Recognition of a Terrabacteria cytotoxin by an antibody Fv

The surface covered on this cytotoxin from the Terrabacteria group comprised its N-terminal strand, parts of the neighbouring helices, and two later strands joined by a loop. It mixed nonpolar side chains with acidic and basic ones. Every structure and binding outcome described here was computed, and none was measured.

Target sequence: MIVGRTERFKRAAKKLSREDRARLDRALERFAQNPSHPSLGVKRIQATDRIWEGRASDSLRFTFERIEAGIVLRNVGAHDETLKNP

Starting Fv: VH: QVQLLESGGKLVKPGGSLRLSCAASGFTGSVIFMIWIRQAPGKGLEWISYIRVSDNKKIYADSLMGRFTISRDNAKNSLYLQMNSLRTEDTAVYYCARLDSGPISALDDDFLKNHWGQGTLVTVSS VL: DIVMTQSPLSLPVTPGEPASISCRSSQSLSGNSEFSYLEWYLQKPGQSPQLLIYLASFRFSGVPDRFSGSGSGTDFTLKISRVEAEDAGVYYCMQALKGSRTFGGGTKVEIK

The prefixes H: and L: mark the antibody's heavy and light chains, and unprefixed residues belong to the target. Numbering runs sequentially along each chain rather than following an antibody convention. Each candidate was made from the running best, initially the starting Fv, and compared with it.

1. The first change, H:Ala106Tyr, replaced a CDR-H3 residue that rested against Leu24 and hydrogen-bonded through its backbone to Arg5. Predicted binding was greatly reduced, and no reliable complex emerged. A backbone lying so close to the target probably left little room for an aromatic ring.

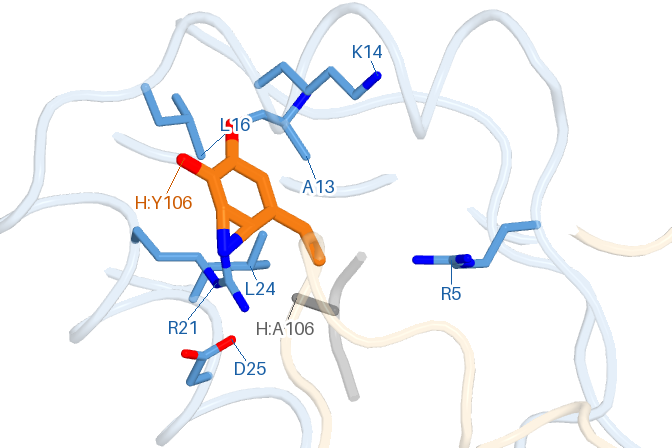
H:Ala106Tyr is shown near Arg5, Arg21, Leu24 and Asp25, with the old side chain gray, the new one orange and target residues blue. Dashes in these pictures mark polar contacts in a single prediction; the text goes by what most predictions agree on, which may be fewer bonds.

2. L:Phe35Tyr added a hydroxyl to a CDR-L1 ring that lay against Thr6, Glu65 and Val72. By the model, this candidate was much less likely to bind, and its placement was uncertain. The hydroxyl may have been crowded, or buried without a hydrogen-bonding partner.

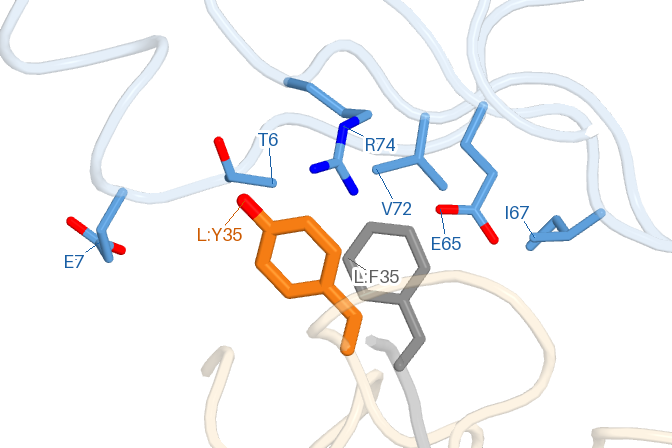
L:Phe35Tyr is overlaid on the earlier pose, near Thr6, Glu65 and Val72.

3. In CDR-L2, L:Phe58Met exchanged the ring covering Gly4, Arg5, Thr6 and Val72 for a flexible chain. Predicted binding fell sharply, with no dependable pose. Methionine, though nonpolar, presumably could not reproduce a flat face laid over the strand, where glycine leaves the backbone accessible.

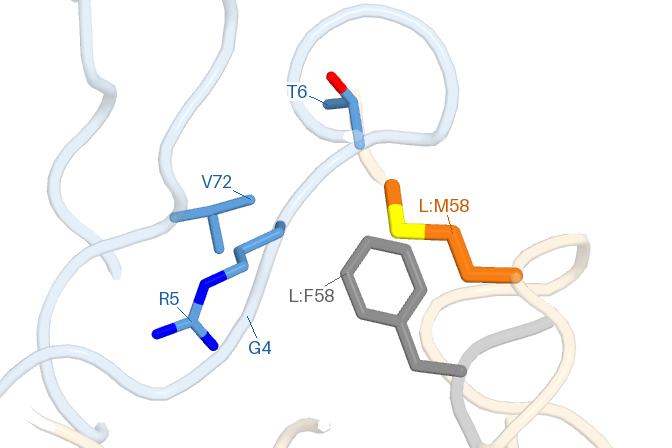
L:Phe58Met is shown with Gly4, Arg5, Thr6 and Val72.

4. L:Tyr37Asp/L:Phe58Tyr altered a ring touching Ile67 together with the ring over Gly4, Arg5, Thr6 and Val72. The pair greatly reduced predicted binding and left the complex unresolved. Both changes brought polarity to packing surfaces, but their separate effects were unknown.

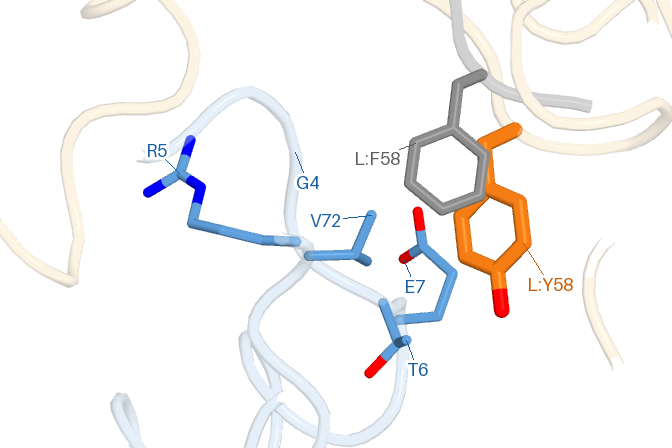
L:Phe58Tyr is shown with Gly4, Arg5, Thr6, Glu7 and Val72.

5. L:Leu55Glu put an acid in place of a CDR-L2 leucine that leaned on Ile67. The model rated the candidate far less likely to bind and could not place it with confidence. Isoleucine offers a carboxylate nothing in return for shedding water, so a nonpolar contact had probably become a liability.

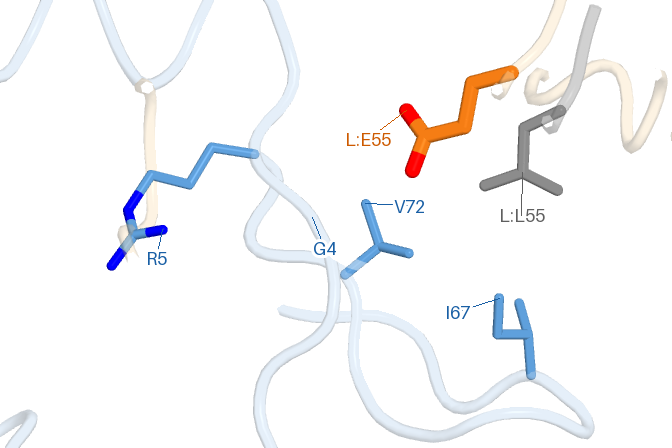
L:Leu55Glu is overlaid on the earlier pose, near Ile67 and Val72.

6. H:Ser105Glu/L:Arg101Tyr changed a serine whose backbone bonded to Arg5 and an arginine that formed a salt bridge with Glu68. Predicted binding was much reduced, and no trustworthy pose was found. Tyrosine could not preserve the charge pair, but the larger, acidic residue in CDR-H3 may also have been responsible.

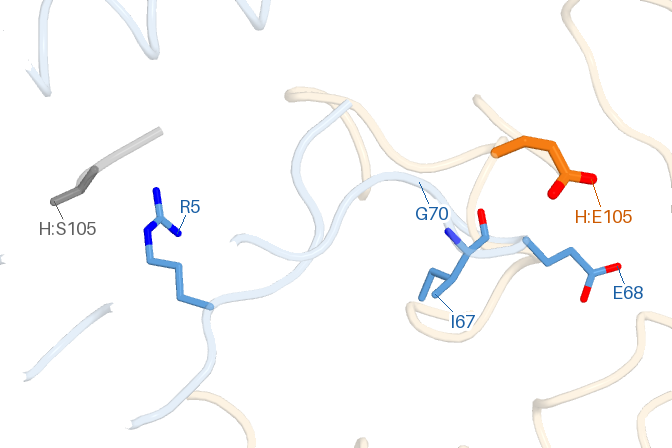
H:Ser105Glu is overlaid on the earlier pose, with Arg5, Ile67, Glu68 and Gly70.

7. H:Phe33Leu/L:Phe35Ile made two rings aliphatic, the first having touched Glu68 and Ala69, the second Thr6, Glu65 and Val72. Predicted binding was essentially unchanged, and the starting Fv remained the running best. H:Leu33 made no lasting contact, while L:Ile35 kept only Val72. Elsewhere H:Phe111 left Ile2, but H:Leu99, H:Ile104 and H:Ala106 gained packing on Ile2, Val3 and Phe9, respectively, perhaps in compensation. Set beside candidate 2, this suggested that L:35 tolerated a smaller nonpolar group more readily than an added hydroxyl.

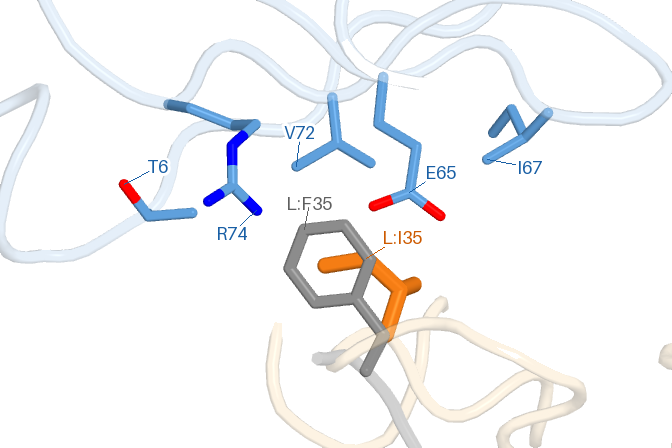
L:Phe35Ile is shown with Thr6, Glu65, Ile67, Val72 and Arg74.

8. H:Arg52Glu/L:Asn32Asp introduced two acids. The arginine had hydrogen-bonded to the backbone of Glu68, and the asparagine had lain against Arg50, bonding to it through its own backbone. Predicted binding was reduced, with the pose in doubt. Repulsion between H:Glu52 and Glu68 was plausible, although neither change was tested alone.

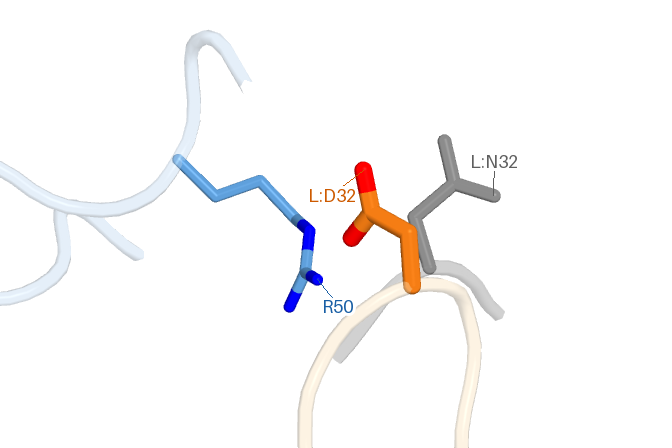
L:Asn32Asp is overlaid on the earlier pose beside Arg50.

9. H:Ser30Arg lengthened a CDR-H1 residue that had no persistent contact with the target. Predicted binding improved, and the candidate became the running best. H:Arg30 formed a salt bridge with the helical residue Glu29. H:Arg52 traded its backbone bond for a salt bridge with Glu68, H:Leu99 met Ile2, and H:Ser101 bonded to the backbone of Met1. Meanwhile, H:Asp109 lost its bridge to Lys10 and L:Tyr54 its bond to Val3. The gain probably came from a long cation reaching an acid beyond serine's range.

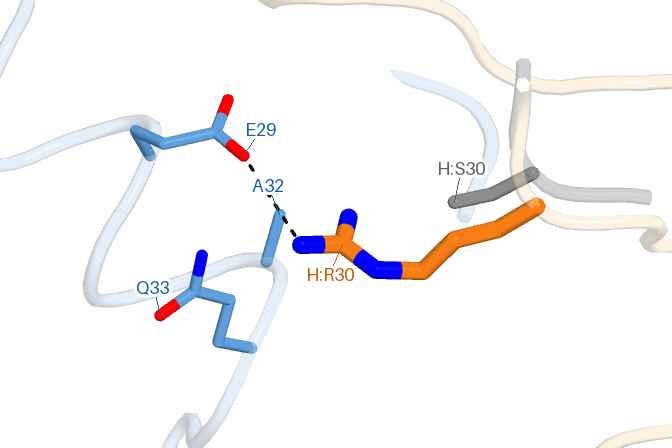
H:Ser30Arg is shown with Glu29, Ala32 and Gln33, the old binder overlaid on the new pose.

10. H:Gly29Phe/H:Leu112Ile enlarged a glycine with no regular target contact and reshaped a leucine that touched Ile2. By the model, binding became far less likely, and no convincing complex formed. Either change could have disturbed its loop, since one removed glycine's flexibility and the other added a branch near the backbone.

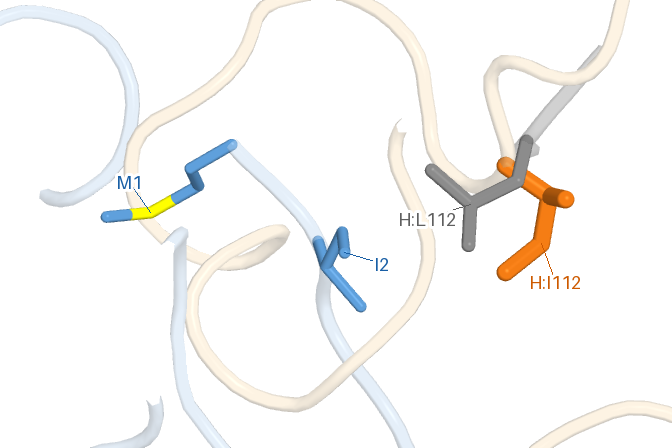
H:Leu112Ile is overlaid on the earlier pose beside Met1 and Ile2.

11. H:Gly29Phe was then tried alone, again replacing a residue that did not engage the target. Predicted binding dropped steeply, without a credible pose. This change was thus sufficient for a loss like that of candidate 10, leaving H:Leu112Ile unjudged. Contacts did not explain the result, though CDR-H1 may have needed glycine to hold its shape.

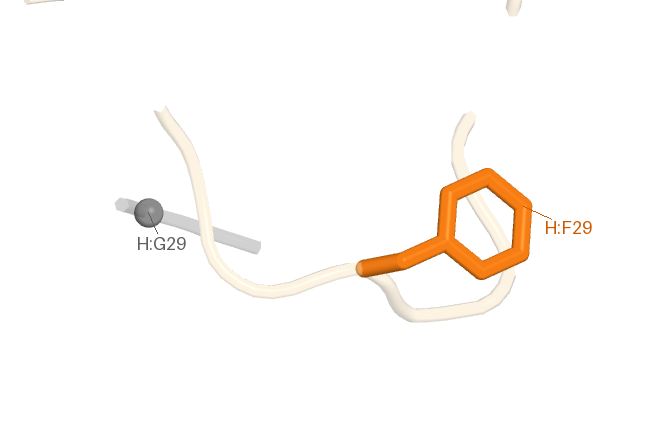
H:Gly29Phe is overlaid on the earlier pose, with no target residue near enough to draw.

12. H:Met34Glu/H:Phe111Asp replaced a methionine that made no stable target contact and a CDR-H3 ring that lay on Val3 and Arg5. This candidate was more likely to bind, by the model, and took over as the running best, retaining H:Arg30. H:Asp111 formed a salt bridge with Arg5, whereas H:Glu34 still had no steady partner on the target. H:Asp109 also settled against Arg5 and H:Ile104 against Ala32, while H:Leu99 left Ile2 and H:Arg52 reverted to bonding with the Glu68 backbone. Pairing the charge of Arg5 was an attractive explanation, but the credit belonged to the two changes jointly.

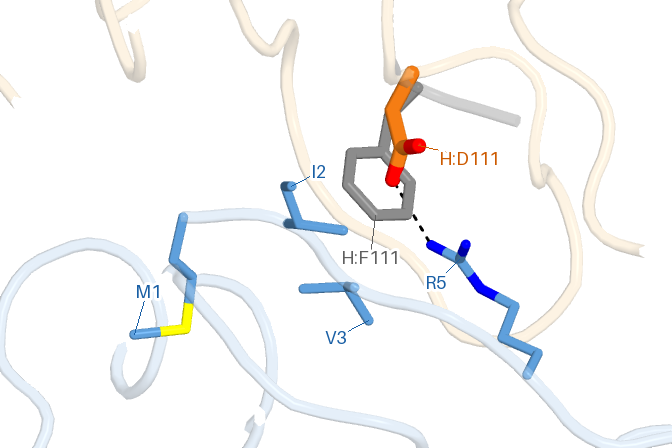
H:Phe111Asp is shown with Met1, Ile2, Val3 and Arg5.

13. H:Arg52Lys/L:Leu55Glu altered the arginine that touched Ala69 and bonded to the Glu68 backbone, along with the leucine on Ile67. A large reduction in predicted binding followed, and the pose was indeterminate. Because L:Leu55Glu had done similar harm alone in candidate 5, little could be inferred about the lysine.

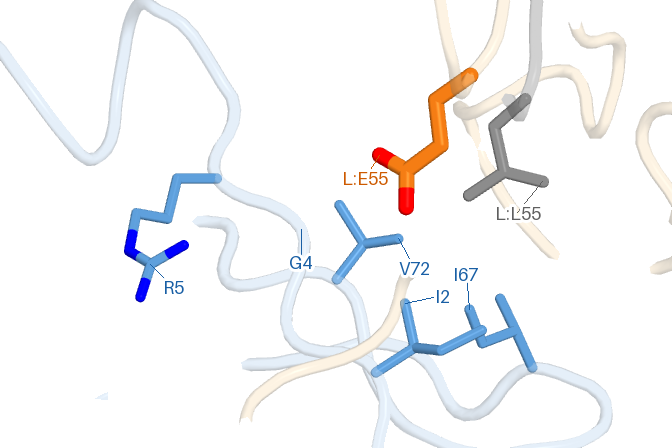
L:Leu55Glu is overlaid on the earlier pose, with Ile2, Gly4, Arg5, Ile67 and Val72.

14. L:Leu55Tyr offered Ile67 an aromatic partner in place of leucine. Predicted binding was reduced. The tyrosine still touched Ile67, and H:Phe33 and H:Leu99 gained contacts with Glu68 and Ile2, respectively, so the contacts alone did not account for the decline. Together with the glutamate result, it suggested a preference for a compact, wholly nonpolar side chain.

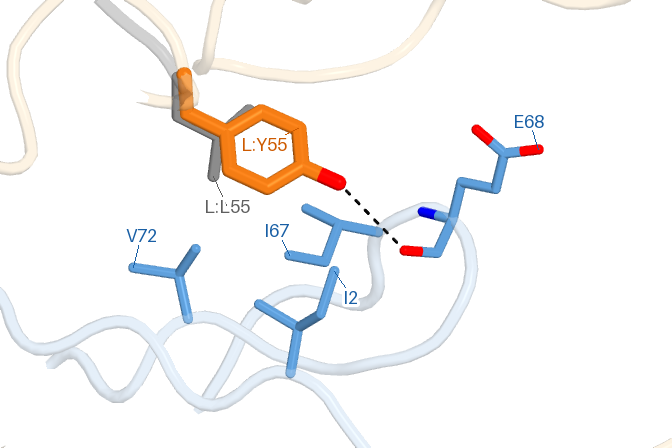
L:Leu55Tyr is shown with Ile2, Ile67, Glu68 and Val72.

15. H:Ala106Trp enlarged the alanine, which by now sat against Phe9 and Leu24 and bonded through its backbone to Arg5 and Asp25. The model judged binding much less likely. Tryptophan only grazed Arg5, H:Leu107 lost Lys10 and Ala13, and H:Asp109 came away from Arg5. As was suspected for tyrosine, the bulk apparently kept the loop from seating.

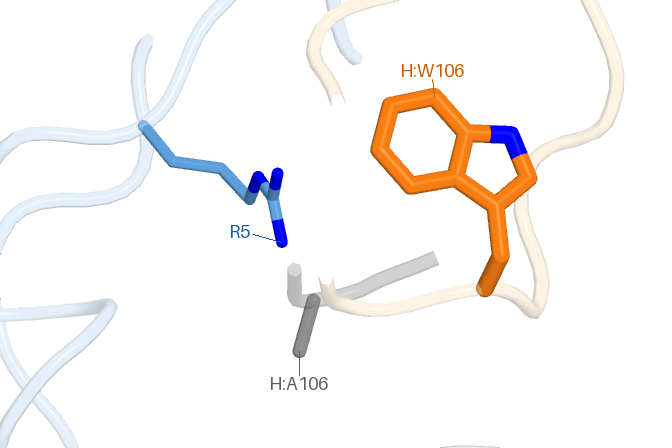
H:Ala106Trp is shown with Arg5, the old binder overlaid on the new pose.

16. L:Asn32Gln added a methylene to the residue whose backbone hydrogen-bonded to Arg50. The candidate's predicted binding was reduced. Glutamine kept that bond and also lay against Arg50, so no lost contact explained the outcome.

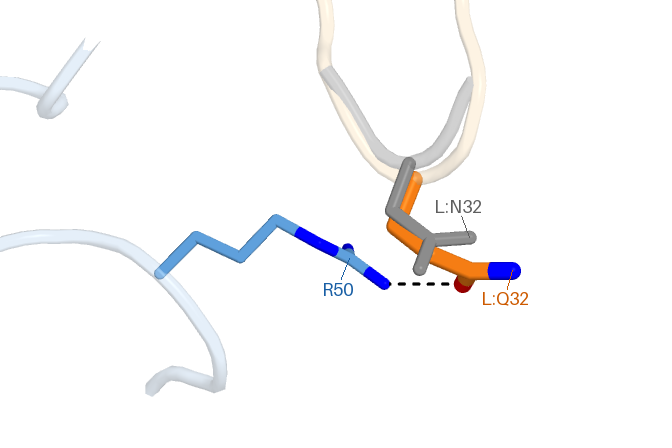
L:Asn32Gln is shown beside Arg50.

17. H:Ala106Leu/L:Asn32Tyr enlarged both the alanine against Phe9 and Leu24 and the asparagine bonded to Arg50. Predicted binding was greatly reduced, and the model found no secure arrangement. Crowding at H:106 would agree with the tyrosine and tryptophan results there, but the light-chain change could also have contributed.

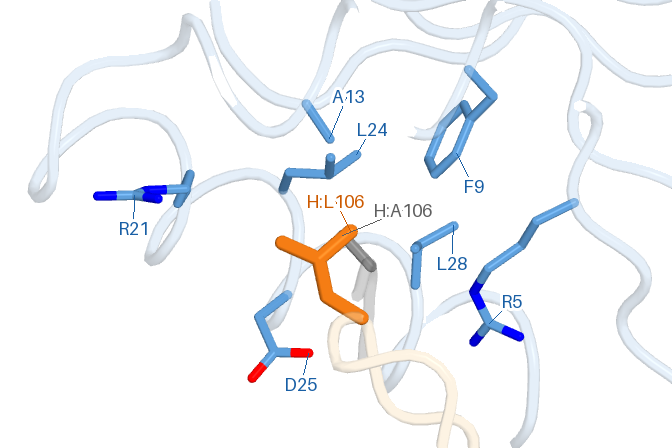
H:Ala106Leu is shown with Arg5, Phe9, Leu24, Asp25 and Leu28.

The best design overall was candidate 12, carrying H:Ser30Arg/H:Met34Glu/H:Phe111Asp. Its predicted binding was greatly improved over the starting Fv, and its interface was modelled with confidence.

Final Fv: VH: QVQLLESGGKLVKPGGSLRLSCAASGFTGRVIFEIWIRQAPGKGLEWISYIRVSDNKKIYADSLMGRFTISRDNAKNSLYLQMNSLRTEDTAVYYCARLDSGPISALDDDDLKNHWGQGTLVTVSS VL: DIVMTQSPLSLPVTPGEPASISCRSSQSLSGNSEFSYLEWYLQKPGQSPQLLIYLASFRFSGVPDRFSGSGSGTDFTLKISRVEAEDAGVYYCMQALKGSRTFGGGTKVEIK

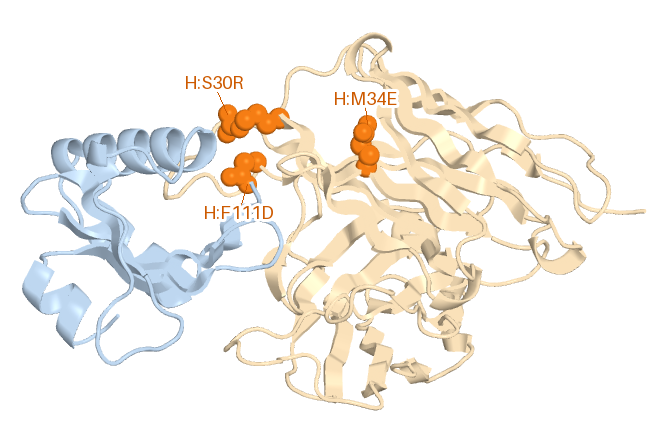
The whole final complex shows the target in pale blue and the binder in pale orange, with side chains that differ from the start as orange spheres.

On this target, the predictions favored a closely seated CDR-H3. The backbones of H:Ser105 and H:Ala106 bonded to Arg5, and the small alanine fitted against Phe9 and Leu24, flanked by nonpolar packing from H:Ile104 and H:Leu107. In the light chain they favored a phenyl ring at L:58 over Gly4 and Val72, leucine at L:55 against Ile67, and a nonpolar residue at L:35. Complementary charges completed the interface: H:Arg30 with Glu29, H:Asp111 with Arg5, H:Asp109 with Lys10, L:Glu34 with Arg74, and L:Arg101 with Glu68. Of these, only the residue at H:30 was tested by a single change.

The predictions argued against bulk at H:106, phenylalanine for H:Gly29, a hydroxyl on the L:35 ring, methionine at L:58, an acid or tyrosine at L:55, and glutamine for L:Asn32. On the whole, they favored preserving the snug nonpolar contacts while supplying opposite charges to target side chains within reach.